# Antibody Fv design against PqqD

The target is coenzyme PQQ synthesis protein D (PqqD) from Lachnospiraceae.

Target sequence: MLVKRIRLKPGYVLLEMGGEFNIFSEADKMNGSLVCMPSINELGIALWALMEKGVDCEGLIRYTMERNGIDEEEAELDVGEFLAKLIHAGIVDCDK

Starting Fv, numbered sequentially along each chain: VH: QVQLQESGPGLVAPSQSLSITCTVSGFSLTIRGVNWVRQPPGKGLEWLGMITSSGRTYYNSALKSRLSISKDNSKSQVFLKMNSLHTDDTARYYCARLNLLQLHYWGQGTTLTVSS VL: DIVLTQSPASLSASVGETVTITCRASGNLDGILAWYQQKQGKSPQLLVYYANRLADGVPSRFSGSGSGTQYSLKINSLQPEDFGSYYCQHSEGYISTFGGGTKLEIK

All structures and binding effects described here are computed, not measured.

## The heavy-chain loops and the acidic helix

Step 1 is heavy Arg32Lys/light Gly31Ala. The arginine forms a salt bridge with target Glu76, and the glycine grazes target His88. Following these substitutions, the complex shows impaired predicted binding. Lysine keeps the bridge and alanine rests against His88, but heavy Thr52, heavy Arg56 and light Ile32 each lose a contact, which may explain the decline. The starting Fv remains the working design.

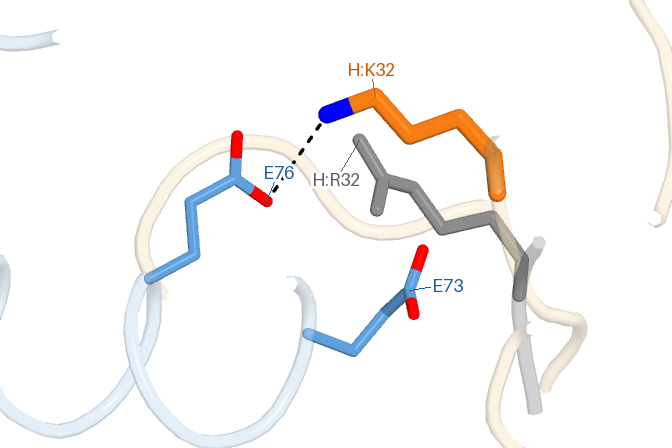
Heavy Arg32Lys beside target Glu73 and Glu76, with the old side chain gray, the new one orange and target residues blue. Only one of the repeated predictions is pictured each time, with dashes for its possible hydrogen bonds; a bond that most other predictions lack is treated as absent in the text.

Step 2 is heavy Arg32Gly/Asn99Asp. The arginine pairs with target Glu76, while the asparagine has no stable partner. In this variant, predicted recognition of the target is intact. Aspartate hydrogen-bonds to the backbone of target Met1 and Leu2, perhaps offsetting the lost salt bridge. Neither substitution is carried forward.

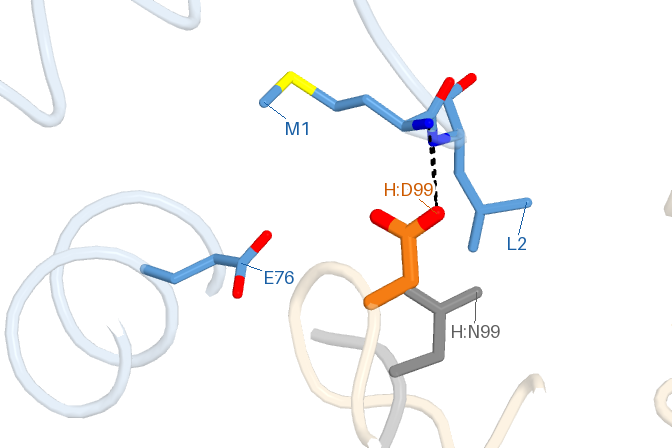
Heavy Asn99Asp with target Met1, Leu2 and Glu76.

Step 3 is heavy Ser53Tyr/Leu100Glu. The serine's backbone hydrogen-bonds to target Glu73, and the leucine lies against target Met1 and Leu2. Introducing the pair sharply lowers predicted affinity, and it is dropped. The variant cannot be placed reliably, so crowding by tyrosine and repulsion of glutamate by the acidic surface are only possibilities.

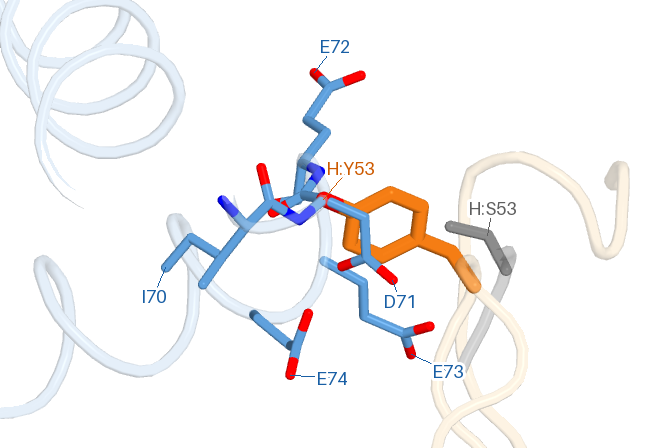
Heavy Ser53Tyr laid onto the earlier pose, with target Ile70 through Glu74.

Step 4 is heavy Thr52Asn/Asn99Glu. The threonine hydrogen-bonds to target Asp71 and touches Glu74; heavy Asn99 has no lasting contact. With both introduced, predicted affinity rises, and this becomes the working design. Glutamate meets target Met1 and bonds to the Leu2 backbone. The pose shifts: heavy Asn52 only brushes target Glu73, heavy Ser54 leaves target Asp71, and heavy Arg32 adds a salt bridge to target Glu72. The N-terminal anchor and extra charge pairing plausibly outweigh the lost bonds.

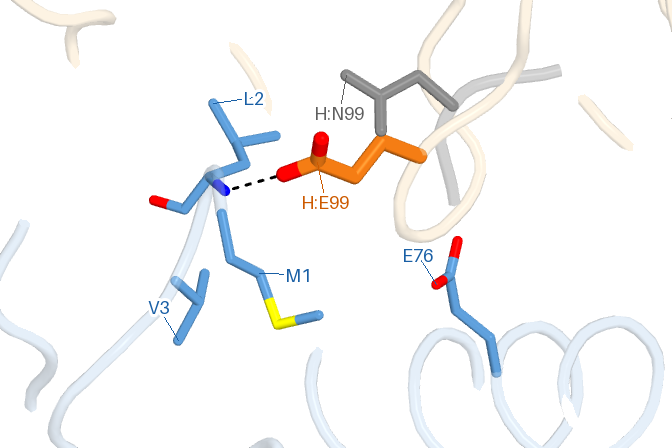
Heavy Asn99Glu with target Met1, Leu2, Val3 and Glu76.

## CDR-H3 and the neighbouring light-chain loops

Step 5 is heavy Leu100Phe/light Tyr94His. The leucine now sits against target Val3, Cys57 and Glu76, and the tyrosine against target Glu73 and Leu77. Following the change, modelled binding is essentially unchanged, and the pair is not kept. Phenylalanine also reaches target Met1, Ile61 and Gly80, and histidine hydrogen-bonds to target Glu74. Lost packing at heavy Leu101 and light Tyr50 may cancel these gains.

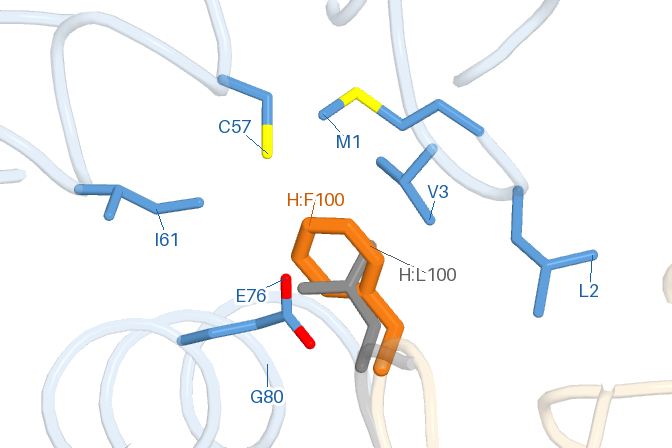
Heavy Leu100Phe among target residues including Met1, Val3, Cys57 and Ile61.

Step 6 is heavy Leu98His/light Arg53Met. The leucine skims target Glu76 and Leu77; the arginine touches target Ile87 and Cys94 and bridges to Asp93, but lies near the like-charged Lys9. In this variant, computed recognition is about the same, and the working design stands. Histidine hydrogen-bonds to target Glu73, while methionine keeps only Ile87. The new bond and eased repulsion may balance the missing bridge.

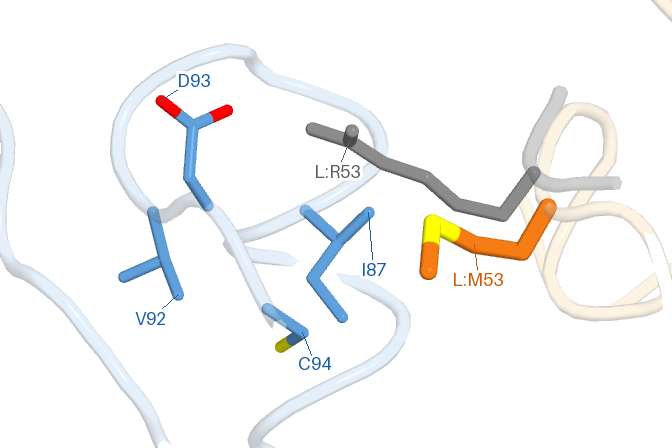
Light Arg53Met with target Ile87, Val92, Asp93 and Cys94.

## CDR-H1, CDR-H2 and the helix face

Step 7 is heavy Arg32Leu/light Asn52Lys. The arginine bridges to target Glu72 and Glu76, and the asparagine bonds to the backbone of target His88. Introducing these substitutions greatly lowers expected affinity, so both are discarded. The pose shifts, and neither new side chain finds a stable partner. Losing polar anchors at both ends of the helix is a likely cause.

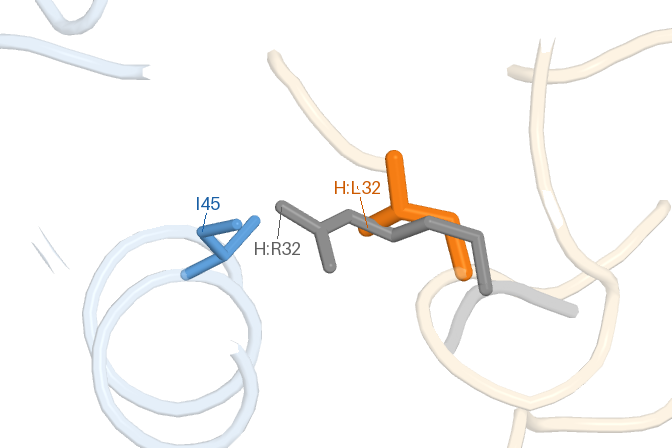
Heavy Arg32Leu with target Ile45, the old binder laid onto the new pose.

Step 8 is heavy Gly33Asn/His104Tyr. The glycine's backbone bonds to target Glu73, and the histidine touches target Leu2. With the pair introduced, predicted affinity falls steeply, and it is not kept. Asparagine still bonds to Glu73 and tyrosine still touches Leu2, although heavy Arg32 loses its packing against Glu73. The contacts do not explain so large a drop.

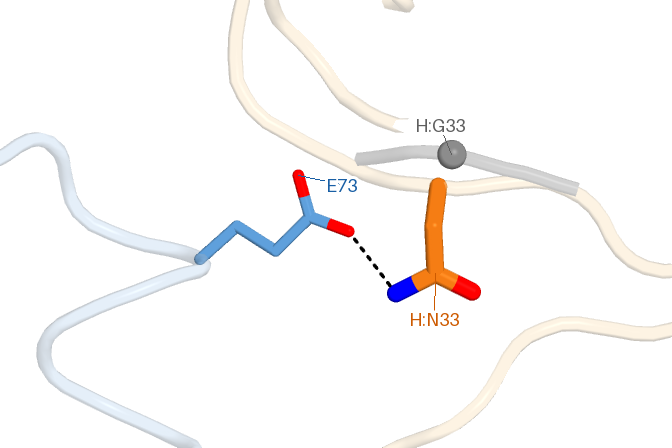
Heavy Gly33Asn with target Glu73.

Step 9 is heavy Ser53Leu/Leu101Ala. The serine hydrogen-bonds to target Asp71 and Glu73, and the leucine covers target Leu77, Gly80 and Glu81. Following these substitutions, predicted binding is severely impaired, and both are dropped. No trustworthy pose emerges. On chemical grounds, leucine cannot replace the serine's hydroxyl bonds, and alanine probably covers too little of the helix.

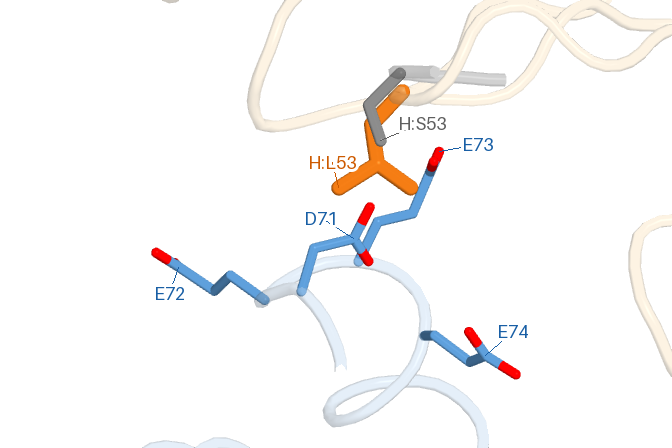
Heavy Ser53Leu laid onto the earlier pose, with target Asp71 through Glu74.

Step 10 is heavy Arg32Glu/light Tyr49Phe. The arginine pairs with target Glu72 and Glu76, while the framework tyrosine lies against target Leu2 and Val3. In this variant, modelled recognition is far poorer, and the working design stays. The pose is too uncertain to read, but placing a negative charge beside the target's glutamates seems a likelier cause than removing a hydroxyl.

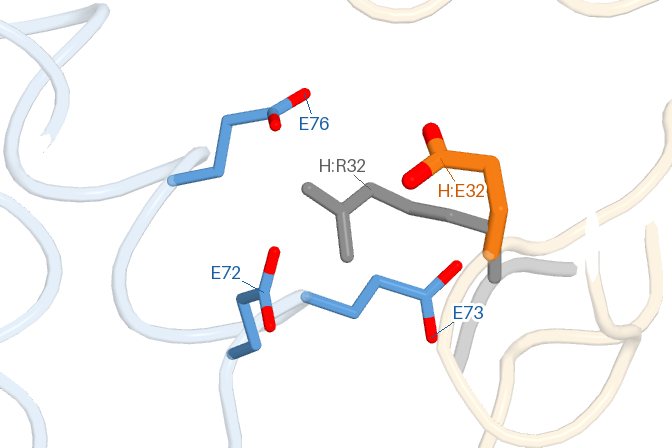
Heavy Arg32Glu laid onto the earlier pose, with target Glu72, Glu73 and Glu76.

## The middle of the helix and CDR-L3

Step 11 is heavy Leu101Ser/light Asp56Glu. The leucine rests on target Leu77, Gly80 and Glu81, and the aspartate on target Lys96. Introducing the pair lowers computed affinity, and it is set aside. Serine only grazes Leu77, and glutamate scarcely reaches target Lys4 and Lys96. Reduced packing at either site could be responsible.

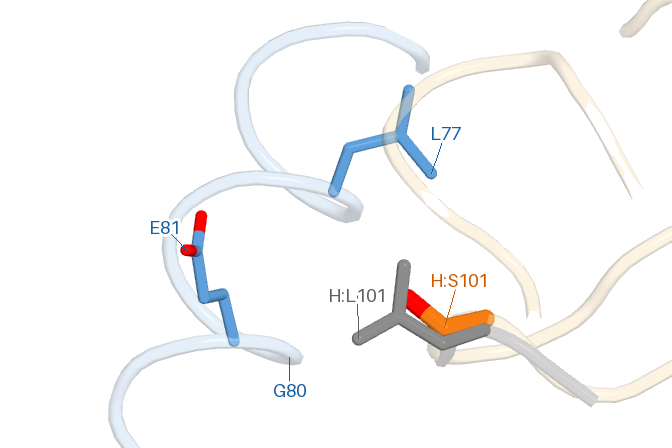
Heavy Leu101Ser with target Leu77, Gly80 and Glu81.

Step 12 is heavy Ile31Tyr/light Gly93Val. Both original residues make only glancing contact, the isoleucine with target Glu72 and Glu73, the glycine with target Leu77 and Glu81. With these substitutions, predicted affinity falls, and neither is kept. Tyrosine settles against Glu72, valine merely brushes Leu77, and light Ile32 loses target Ala84. The added bulk may disturb neighbouring packing for little return.

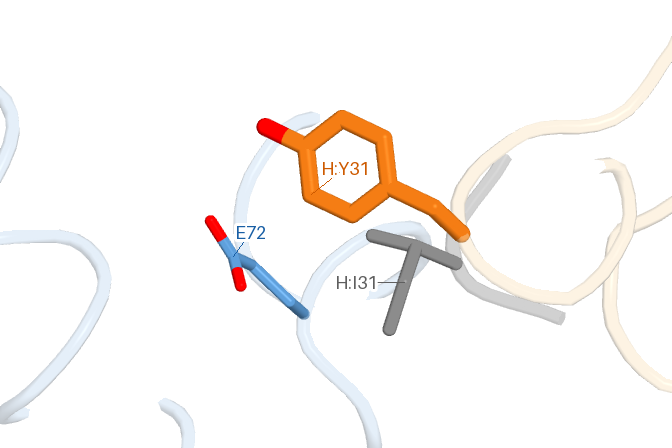
Heavy Ile31Tyr with target Glu72.

Step 13 is heavy His104Leu/light Gly93Arg. The histidine touches target Leu2, and the glycine hardly engages target Leu77 and Glu81. Following the change, the complex shows improved predicted binding, giving a new working design. Leucine keeps the Leu2 contact, while arginine lies along Leu77 and forms salt bridges with target Glu74, Asp78 and Glu81. Matching this acidic cluster probably drives the gain, though neither substitution is tested alone.

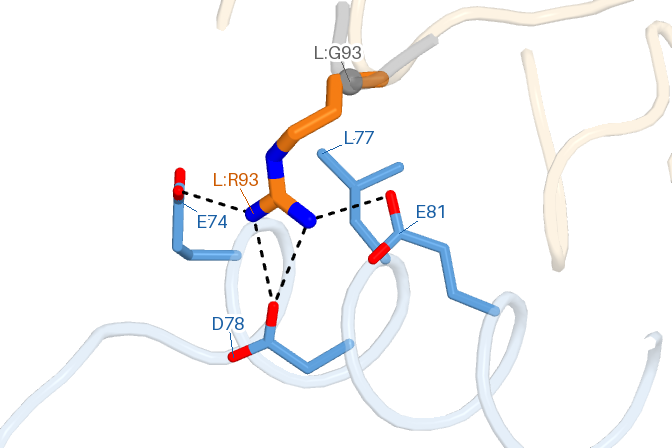
Light Gly93Arg with target Glu74, Leu77, Asp78 and Glu81.

## The helix ends and the target's termini

Step 14 is heavy Ser53His/Gln102Glu. The serine bonds to target Asp71 and Glu73, and the glutamine touches target Leu2. In this variant, predicted recognition is much poorer, and the pair is dropped. Histidine keeps those bonds and adds one to target Glu74, but glutamate nearly loses Leu2, and heavy Arg32, heavy Leu100 and light Tyr50 shed contacts. The ring's bulk or the extra negative charge may outweigh the added bond.

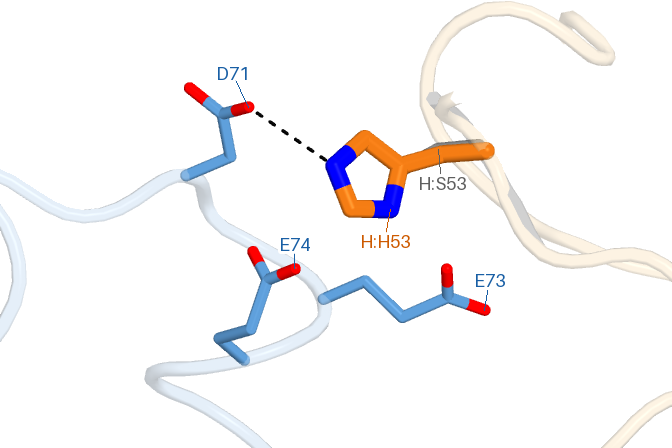
Heavy Ser53His with target Asp71, Glu73 and Glu74.

Step 15 is heavy Ile31Thr/light Arg53Leu. The isoleucine skims target Glu72 and Glu73; the arginine touches target Ile87, bridges to Asp93 and bonds to the Cys94 backbone. Introducing both keeps expected affinity about level, and neither is adopted. Threonine stays peripheral, leucine retains only Ile87, and light Tyr49 gains a bond to the target Leu2 backbone. As in step 6, the Asp93 bridge appears dispensable.

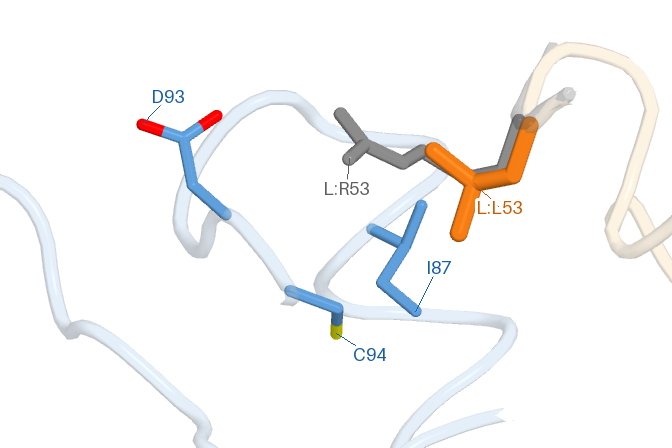
Light Arg53Leu with target Ile87, Asp93 and Cys94.

Step 16 is heavy Gln102Val/light Ala55Glu. The glutamine lies against target Leu2, while the alanine has no consistent contact. With the pair introduced, modelled affinity rises, and this becomes the working design. Valine keeps Leu2, glutamate bridges to target Lys96, and heavy Tyr105 gains a bond to the target Met1 backbone. Both the new charge pair and a more hydrophobic neighbour for Leu2 may contribute.

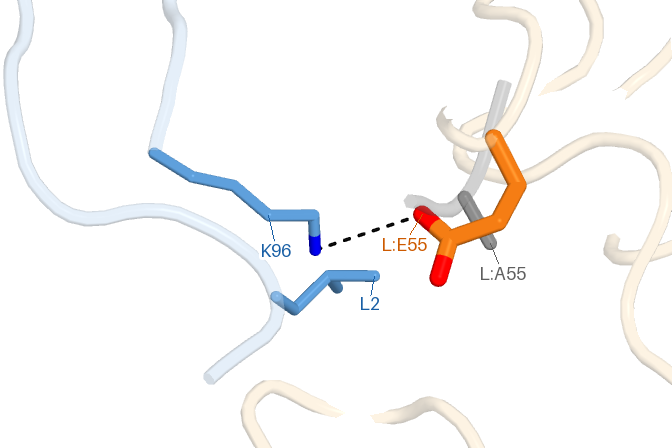
Light Ala55Glu with target Leu2 and Lys96.

Step 17 is heavy Leu101Ser/Val102Asp. The leucine covers target Gly80 and Glu81, and the valine touches target Leu2. Following these substitutions, computed binding is strongly impaired, and both are discarded. Serine touches Gly80 and makes a backbone-to-backbone bond with Leu2, but aspartate sits near target Glu76, and heavy Ile31 and Arg32 lose packing. Charge repulsion probably compounds the loss of hydrophobic side chains.

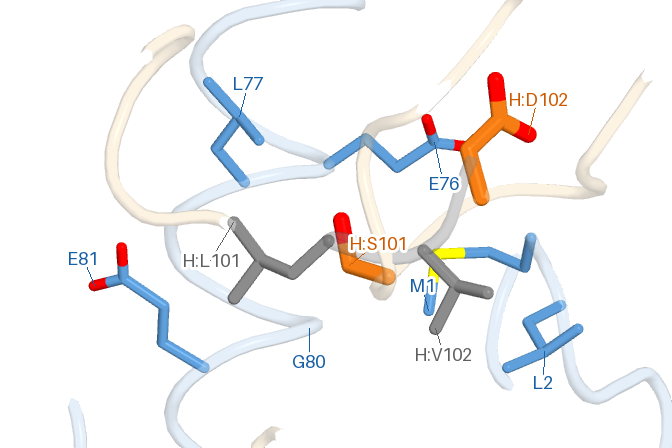
Heavy Leu101Ser/Val102Asp with target Met1, Leu2, Glu76, Leu77, Gly80 and Glu81.

Step 18 is heavy Tyr105Val/light Asp56Gln. The tyrosine bonds to the target Met1 backbone, and the aspartate touches target Lys96. In this variant, predicted recognition is essentially unchanged, and the pair is not adopted. Valine makes no lasting contact, glutamine stays against Lys96, and light Arg53 regains target Ile87. The tyrosine's bond thus seems minor or easily offset.

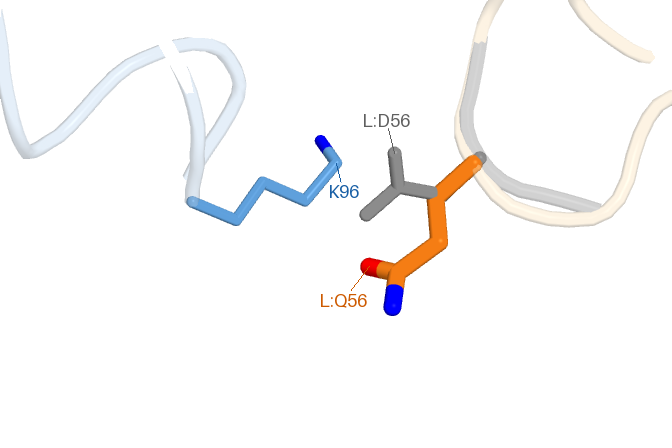
Light Asp56Gln with target Lys96.

## The whole interface

The best design comes from step 16 and carries heavy Thr52Asn/Asn99Glu/Gln102Val/His104Leu and light Ala55Glu/Gly93Arg. It is predicted to bind far better than the starting Fv, and its interface is modelled with confidence.

Final sequence: VH: QVQLQESGPGLVAPSQSLSITCTVSGFSLTIRGVNWVRQPPGKGLEWLGMINSSGRTYYNSALKSRLSISKDNSKSQVFLKMNSLHTDDTARYYCARLELLVLLYWGQGTTLTVSS VL: DIVLTQSPASLSASVGETVTITCRASGNLDGILAWYQQKQGKSPQLLVYYANRLEDGVPSRFSGSGSGTQYSLKINSLQPEDFGSYYCQHSERYISTFGGGTKLEIK

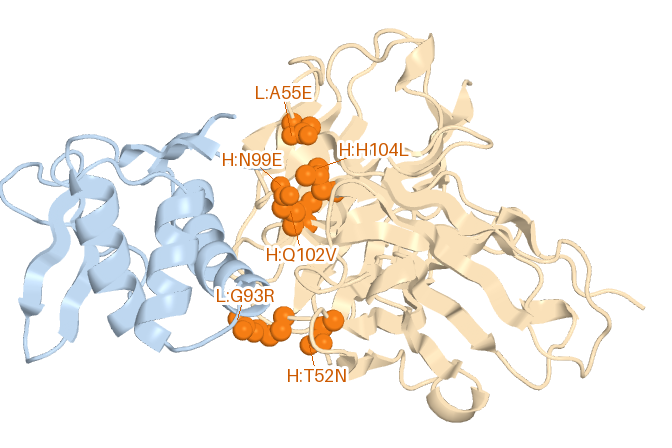
The final complex, with the target pale blue, the binder pale orange and side chains that differ from the start as orange spheres.

The predictions favor positive charge along the target's acidic helix: heavy Arg32 facing Glu72 and Glu76, and light Arg93 facing Glu74, Asp78 and Glu81. Near target Asp71 and Glu73, they favor small residues that hydrogen-bond, namely heavy Gly33 and Ser53. In CDR-H3, they favor heavy Glu99 holding the target's N-terminal backbone, with hydrophobic side chains at heavy 100, 101, 102 and 104 covering target Leu2 and the helix. Toward the target's C-terminus, light Tyr50 covers Leu83, Ala84 and Ile87, light Asn52 bonds to the His88 backbone, and light Glu55 pairs with Lys96. Light 53 and heavy 105 appear more permissive.

Because substitutions come in pairs, each preference is an inference. With that caution, the predictions argue against enlarging heavy 33 or 53, shrinking heavy Leu101, placing acids at heavy 32, 100 or 102, and giving up the heavy Arg32 salt bridges without a compensating contact.